The site on this DUF1840 domain-containing protein posed a mixed chemical problem: its largely helical surface placed methionine, isoleucine and leucine side chains among glutamines and aspartates. A binder had to cover the nonpolar groups while leaving the polar ones with hydrogen-bond partners or access to water.

Target sequence: MLVTFKTKYYSEITLFGHIATHLLNIMGHSGTVPGAFRPEELPAALQKLMIAVDDKTNMTTDTTIDDDNDDEHDVSLRSRALPVIALLQSAIDANVNVMWE

Starting nanobody (VHH): QLQLVESGGGLVQPGGSLRLSCEASGFSISRYPMGWYRQAPGKQRELVAYIYTDGRAKYADSVKGRFTISRDNAKNTVYLQMNSLRPEDTAIYYCAKLLFVGGRWEADYWGKGTPVTVSS

In silico complex, binder last:
Amino acid sequence: MLVTFKTKYYSEITLFGHIATHLLNIMGHSGTVPGAFRPEELPAALQKLMIAVDDKTNMTTDTTIDDDNDDEHDVSLRSRALPVIALLQSAIDANVNVMWE
Amino acid sequence: QLQLVESGGGLVQPGGSLRLSCEASGFSISRYPMGWYRQAPGKQRELVAYIYTDGRAKYADSVKGRFTISRDNAKNTVYLQMNSLRPEDTAIYYCAKLLFVGGRWEADYWGKGTPVTVSS
């Protein structure tokens, strides 16, 4: 299952459904699909995601593993969060919603 | 047209205190993380403190326990209270509107800066 995040002025971000749900849960959303954040909800959602990546709270396997192998699953979660952060920052600047389906 | 205007810098003796202010215009700080950078002569600009929209703050190890960042969203202003100042705190201090890019903080906008000199 794929989930695509969309906003008016930024490229779409498509993720596997369980990754998208996990990121949405970090952002304080139940993870139901489809869904949306109104513009006024975006700063709080962004902050939760930024804290998680900055503090590495929900990406513990990425922060505790510094070895010769990149686990695509663990790296993929952190790697997927960064583009979603960029999409949210664009939506906040433009004062538009973010949706996913 | 976004602007950030820093003030409150000056000359102070070691052990002294200063409070920096940063007034924002053209955007609401309530929607963005904000930060203070400093740049000492001949050195790279470094992020010393940042504050999330809800008031949660983070500090560089070199200033932790001595500096306090705060925000007043009603005045669209960010503050940096600097206590127990040391000569190594001498720098130009810049307020910034922050982005999180590629896993690190970057300044989207910053002001002209306010100079701070700590010297006996």

All structures were predicted, and the effects of substitutions were inferred from those predictions rather than measured. Residues were numbered sequentially along each chain, without an antibody scheme.

Initially, the binder's CDR1 lay against target I92 and D93, CDR2 met target Q47, I51 and D54, and CDR3 covered target M50, I85 and Q89.

## Step 1: CDR1 and CDR2

Y32F + T53P ranked better than the starting design. Binder F32 lost the tyrosine's hydrogen bond to target D93 but rested against I92 and D93, while binder P53 gave up hydrogen bonding to target Q47 and only grazed it. Proline may have stiffened CDR2, although neither substitution was tested alone. The pair became the current lead.

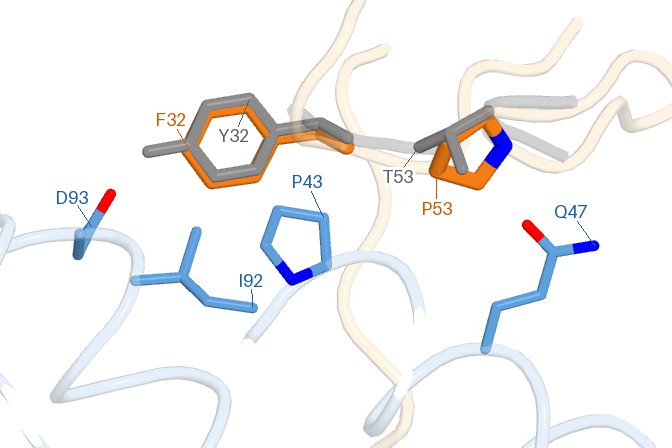
Binder Y32F + T53P near target P43, Q47, I92 and D93, with old side chains gray, new ones orange and target residues blue. Only one of the repeated predictions is pictured each time, with dashes for its possible hydrogen bonds; some don't hold up in repeat predictions, and the text doesn't count them.

## Step 2: CDR3

L99R + G103F left the ranking essentially unchanged. Binder R99 retained little of leucine's contact with target Q89. Binder F103 traded a backbone hydrogen bond to target R78 for packing against V53, R78 and L82. Gains and losses may have cancelled, and the current lead was kept.

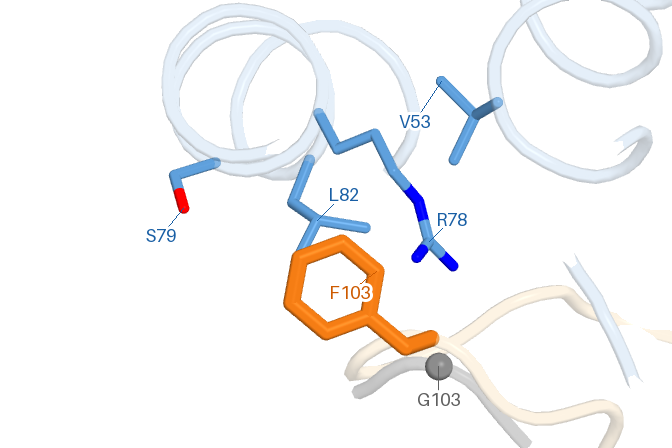
Binder G103F beside target V53, R78, S79 and L82.

## Step 3: CDR1 and CDR3

F32L + L99T + G102P ranked far lower and was discarded. The variant could not be placed reliably on the target. Previously, binder F32 had covered target I92 and D93, binder L99 had met target Q89, and binder G102 had brushed target L82. Reduced packing or a proline-constrained loop could have been responsible.

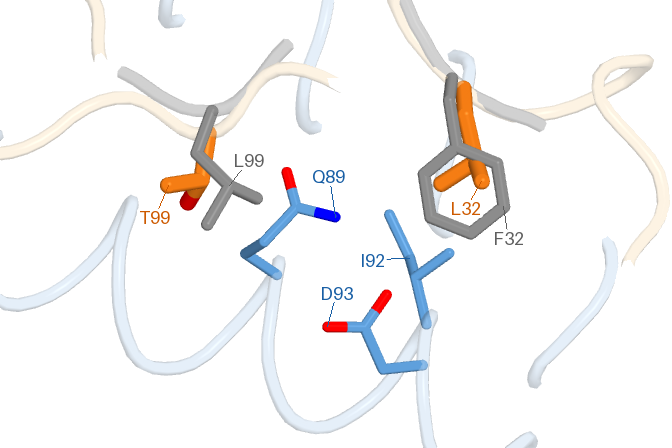
Binder F32L + L99T with target Q89, I92 and D93.

## Step 4: CDR1 and CDR3

P33L + F100D + W105E was computed to be highly unfavorable, and no dependable binding geometry emerged. In the current lead, binder P33 and W105 lay against target M50, and binder F100 against target V53, L82 and I85. Burying carboxylates on this nonpolar surface would probably be costly, though P33L may also have contributed.

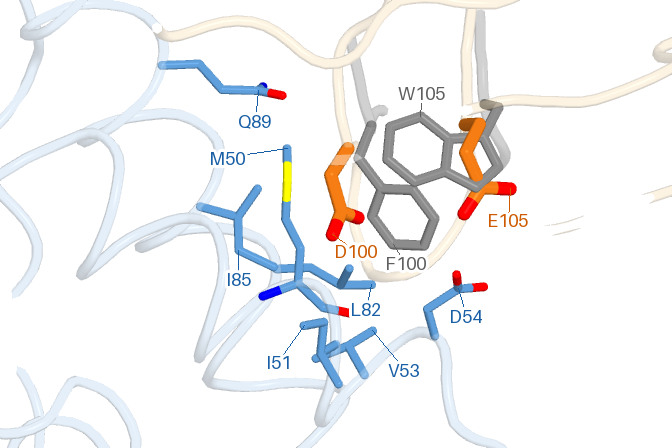
Binder F100D + W105E, overlaid on the earlier pose, near target M50, V53, L82 and I85.

## Step 5: CDR1 and CDR2

With R31V + P53Q, the modelled interface deteriorated. Binder V31 preserved packing against target P43 and I92 but lost arginine's hydrogen bonds to the I92 backbone and N95, a plausible cause. Binder Q53 offered little in return, skimming target P43, L46 and Q47 where proline had skimmed Q47.

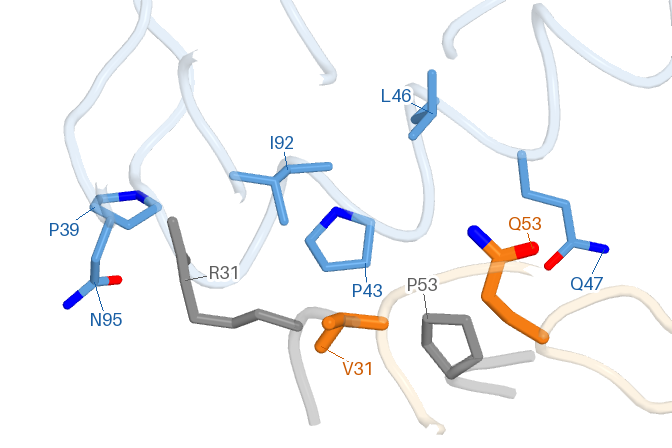
Binder R31V + P53Q among target P43, L46, Q47, I92 and N95.

## Step 6: CDR1 and CDR3

R31K + G103V ranked far worse, and the binder's placement became uncertain. Lysine kept the charge of binder R31 but lacked its guanidinium group, which may have been needed to bridge target I92 and N95. Valine could also have distorted the turn in which the backbone of binder G103 had bonded to target R78.

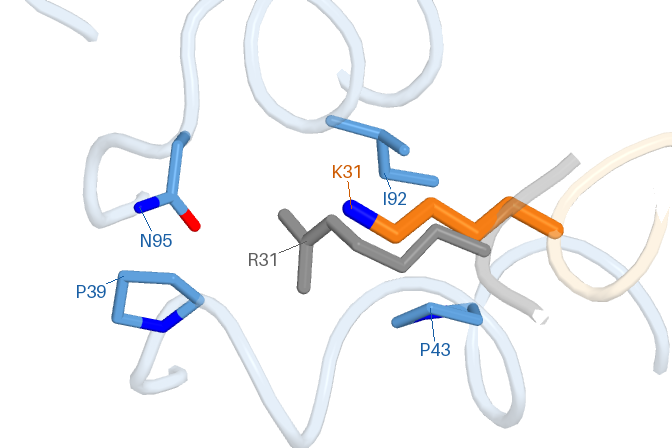
Binder R31K with target P39, P43, I92 and N95.

## Step 7: CDR1 and CDR3

F32Y + L99R + F100L was predicted to stabilize the complex. Binder Y32 regained its hydrogen bond to target D93, whereas binder R99 loosened contact with target Q89. Binder L100 exchanged the ring's contacts with target V53 and L82 for M50, keeping I85 and the backbone hydrogen bond to Q89. The restored bond or a better aliphatic fit may have helped. All three substitutions entered the current lead.

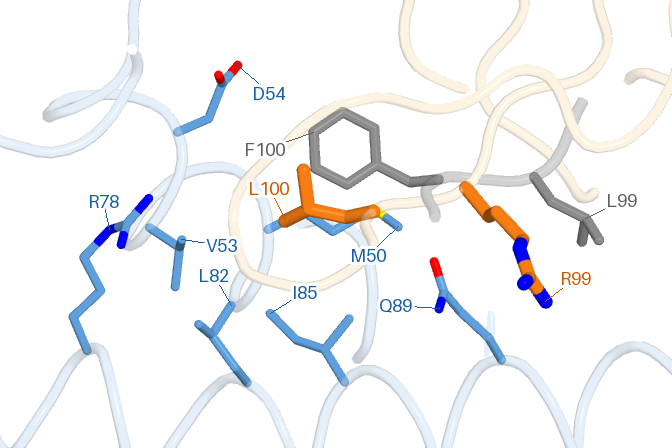
Binder L99R + F100L near target M50, V53, L82, I85 and Q89.

## Step 8: CDR3

The modelled interface deteriorated sharply with R99T + L100Y + G103L. Binder T99 gained a hydrogen bond to target Q89, and binder Y100 met target L46 and M50 instead of M50 and I85. Binder L103 replaced the backbone bond to target R78 with packing against R78 and L82.

The nanobody shifted, perhaps to accommodate the added bulk. Its P53 reached target P43, but its P33 and Y52 left target M50, and its Y50 lost a hydrogen bond to target D54.

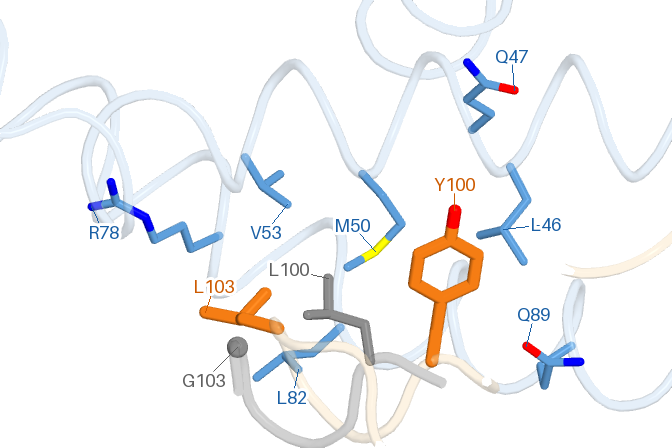
Binder L100Y + G103L beside target L46, M50, R78, L82 and Q89.

## Step 9: CDR1 and CDR3

R31L + W105F ranked lower than the current lead. Binder L31 still lay against target I92 but lost P43 and arginine's hydrogen bonds. Binder F105 maintained contact with target M50 and added a backbone hydrogen bond to N58. Position 31 therefore seemed the likelier cause, although it was not isolated.

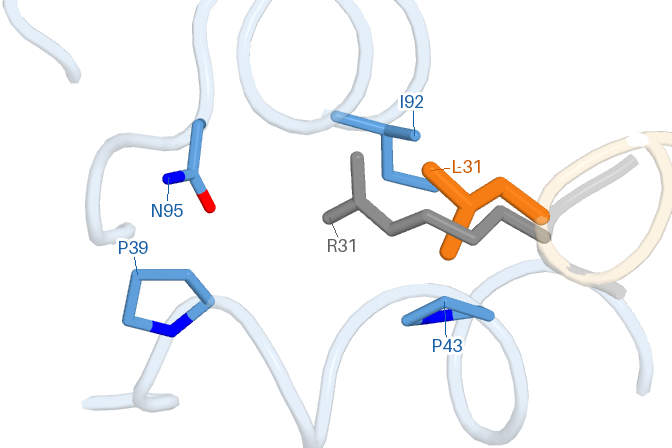
Binder R31L near target P39, P43, I92 and N95.

## Step 10: CDR2 and CDR3

Y52Q + L100Q was predicted to destabilize the complex severely and gave no trustworthy arrangement. Binder Y52 had spanned target Q47, M50 and I51 while hydrogen-bonding to target D54, and binder L100 had covered target M50 and I85. Flexible, polar glutamines were probably poor covers for this hydrophobic patch.

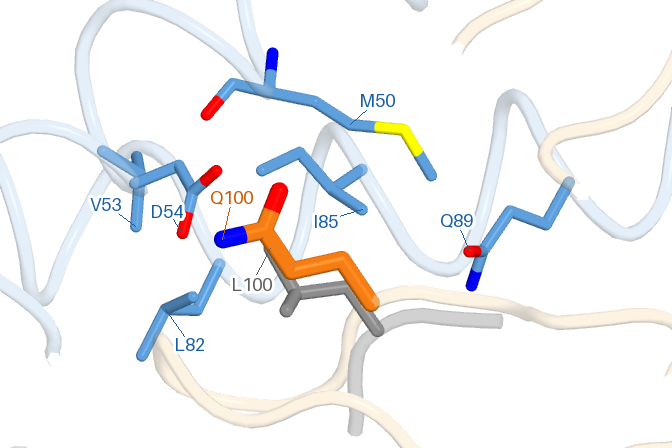
Binder L100Q, overlaid on the earlier pose, with target M50, I85 and Q89.

## Step 11: CDR2 and CDR3

R56Q + D108S improved the modelled interface. Binder Q56 only brushed target Q47 and I51, where arginine had rested on I51. Binder S108 made no persistent contact but removed a negative charge from beside target D93. Relief of that repulsion was a plausible, unisolated explanation, and both substitutions joined the current lead.

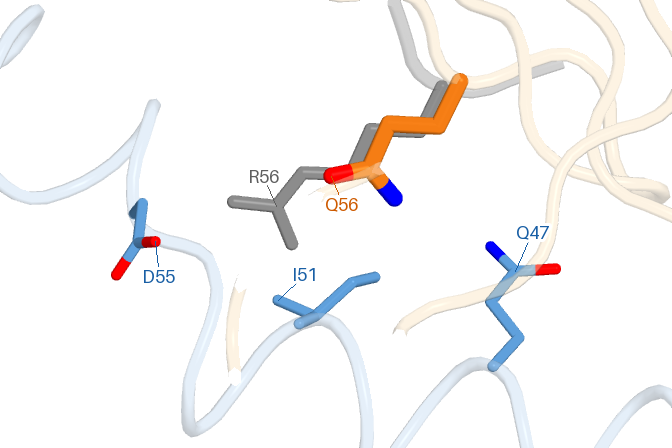
Binder R56Q beside target Q47, I51 and D55.

## Step 12: CDR2

D54T + Q56M + K58Y ranked much worse. Binder T54 retained hydrogen bonding to target Q47 and added contact with A44. Binder M56 settled against target I51, and a glancing contact at binder position 58 moved from target D54 to I51.

These local changes looked benign, but the nanobody repositioned. Although its L100 gained packing against target L46 and Q89, its P33 left target M50, its Y50 left target D54, and its R104 approached the similarly charged target R78. Those costs presumably outweighed the gains.

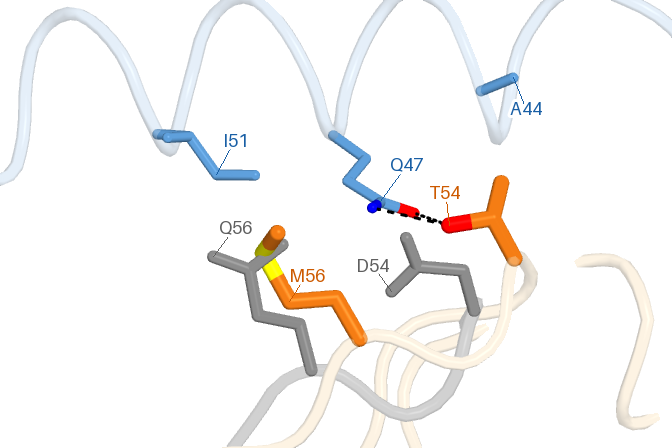
Binder D54T + Q56M with target A44, Q47 and I51.

## Step 13: CDR1 and CDR3

R31I + K97H was computed to be strongly unfavorable. Of arginine's contacts, binder I31 kept only target P43. Binder H97, shorter than lysine and mostly neutral, lost the salt bridge to target D93. Closer packing of binder R99 against target Q89 apparently could not offset these losses.

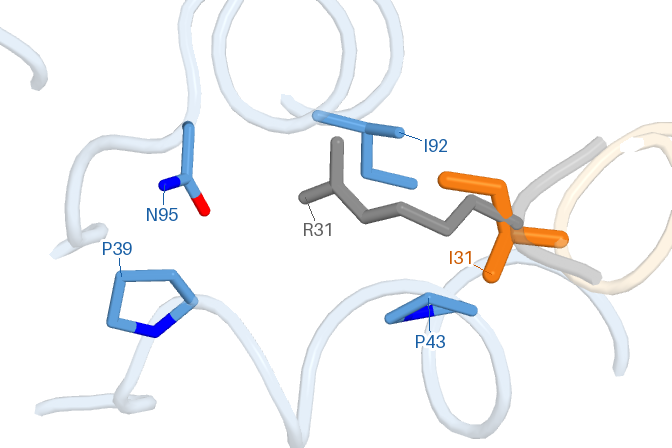
Binder R31I among target P39, P43, I92 and N95.

## Step 14: CDR2 and CDR3

D54S + R99W + W105M ranked worse. Where arginine had mainly neighboured target Q89, binder W99 engaged target L46, Q89, I92 and D93, hydrogen-bonding to the last. Binder M105 still met target M50. Binder S54 kept its hydrogen bonds to target Q47 but lost the packing, and binder Y50 no longer rested on target D54. The contacts did not clearly explain the decline.

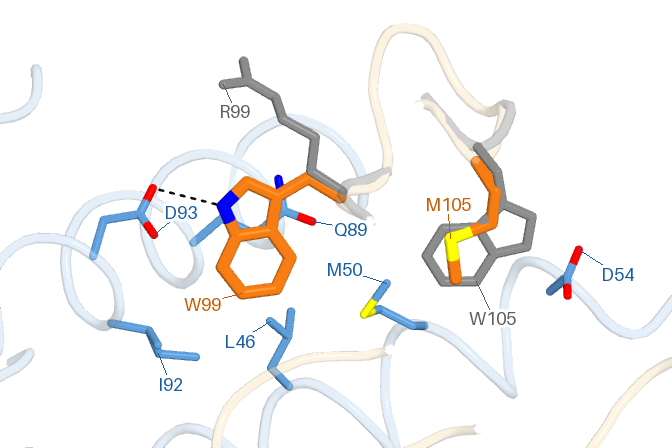
Binder R99W + W105M near target L46, M50, Q89, I92 and D93.

## Step 15: CDR2 and CDR3

Y52L + Y59S + L100Q ranked far lower, with no reliable orientation on the target. Binder L52 lacked the hydroxyl that had bonded to target D54, and binder Q100 made a polar residue of the leucine that had covered target M50 and I85. Binder Y59 had merely grazed target K56, so its replacement may have mattered less.

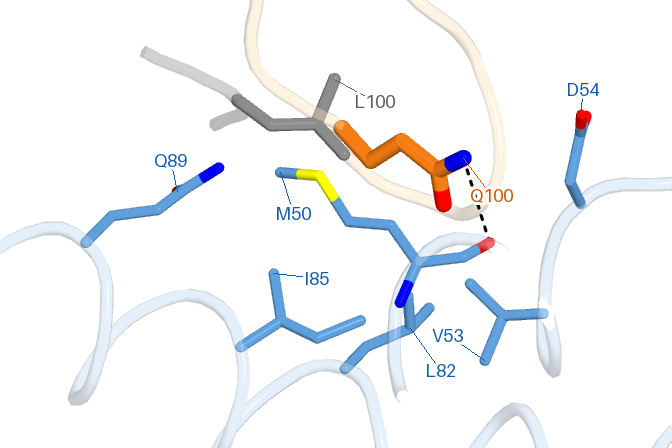
Binder L100Q beside target M50, I85 and Q89.

## Step 16: CDR2

Y52M + Y59T was predicted to destabilize the complex greatly. Binder M52 retained target Q47 and M50 but lost I51 and the hydrogen bond to target D54, against which binder Y50 also stopped packing. Binder position 59 swapped a faint contact with target K56 for one with target M59. Loss of the Y52 ring and hydroxyl seemed the likelier cause.

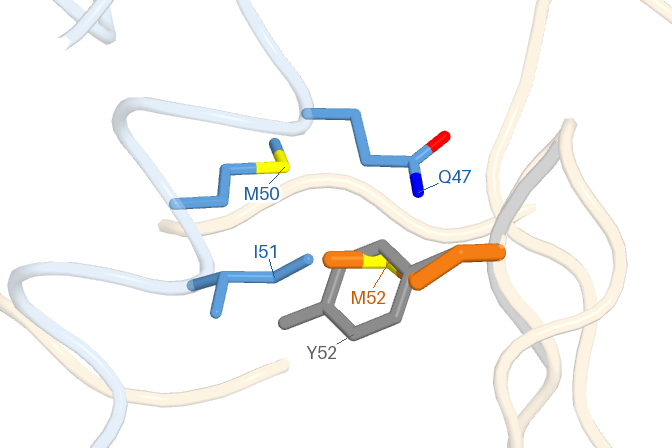
Binder Y52M, with the old binder overlaid on the new pose, near target Q47, M50 and I51.

## Final design and site preferences

The best design came from step 11. It carried T53P + R56Q + L99R + F100L + D108S and ranked far higher than the start, with a confidently predicted interface.

Final sequence: QLQLVESGGGLVQPGGSLRLSCEASGFSISRYPMGWYRQAPGKQRELVAYIYPDGQAKYADSVKGRFTISRDNAKNTVYLQMNSLRPEDTAIYYCAKLRLVGGRWEASYWGKGTPVTVSS

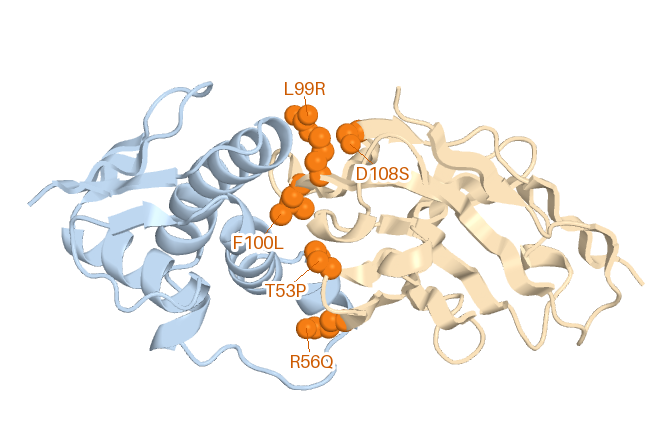
The final complex, with the target pale blue, the binder pale orange and side chains differing from the start as orange spheres.

The predictions favored nonpolar cover for target M50, supplied by binder P33, Y52, L100 and W105, with the leucine also reaching target I85. Around it they favored specific polar partners: binder R31 for target N95 and the I92 backbone, binder Y32 and K97 for target D93, binder Y50 and Y52 for target D54, and binder D54 for target Q47. Binder G103 bonded to target R78 through its backbone, while proline at binder position 53 and neutral residues at 56 and 108 accompanied improvements.

Because substitutions always came in groups, individual preferences remained inferences. The predictions disfavored every variant that replaced binder R31, Y52 or K97, or put aspartate, glutamine or tyrosine at binder position 100. They also disfavored extra packing that came at the cost of existing contacts with target M50 and D54.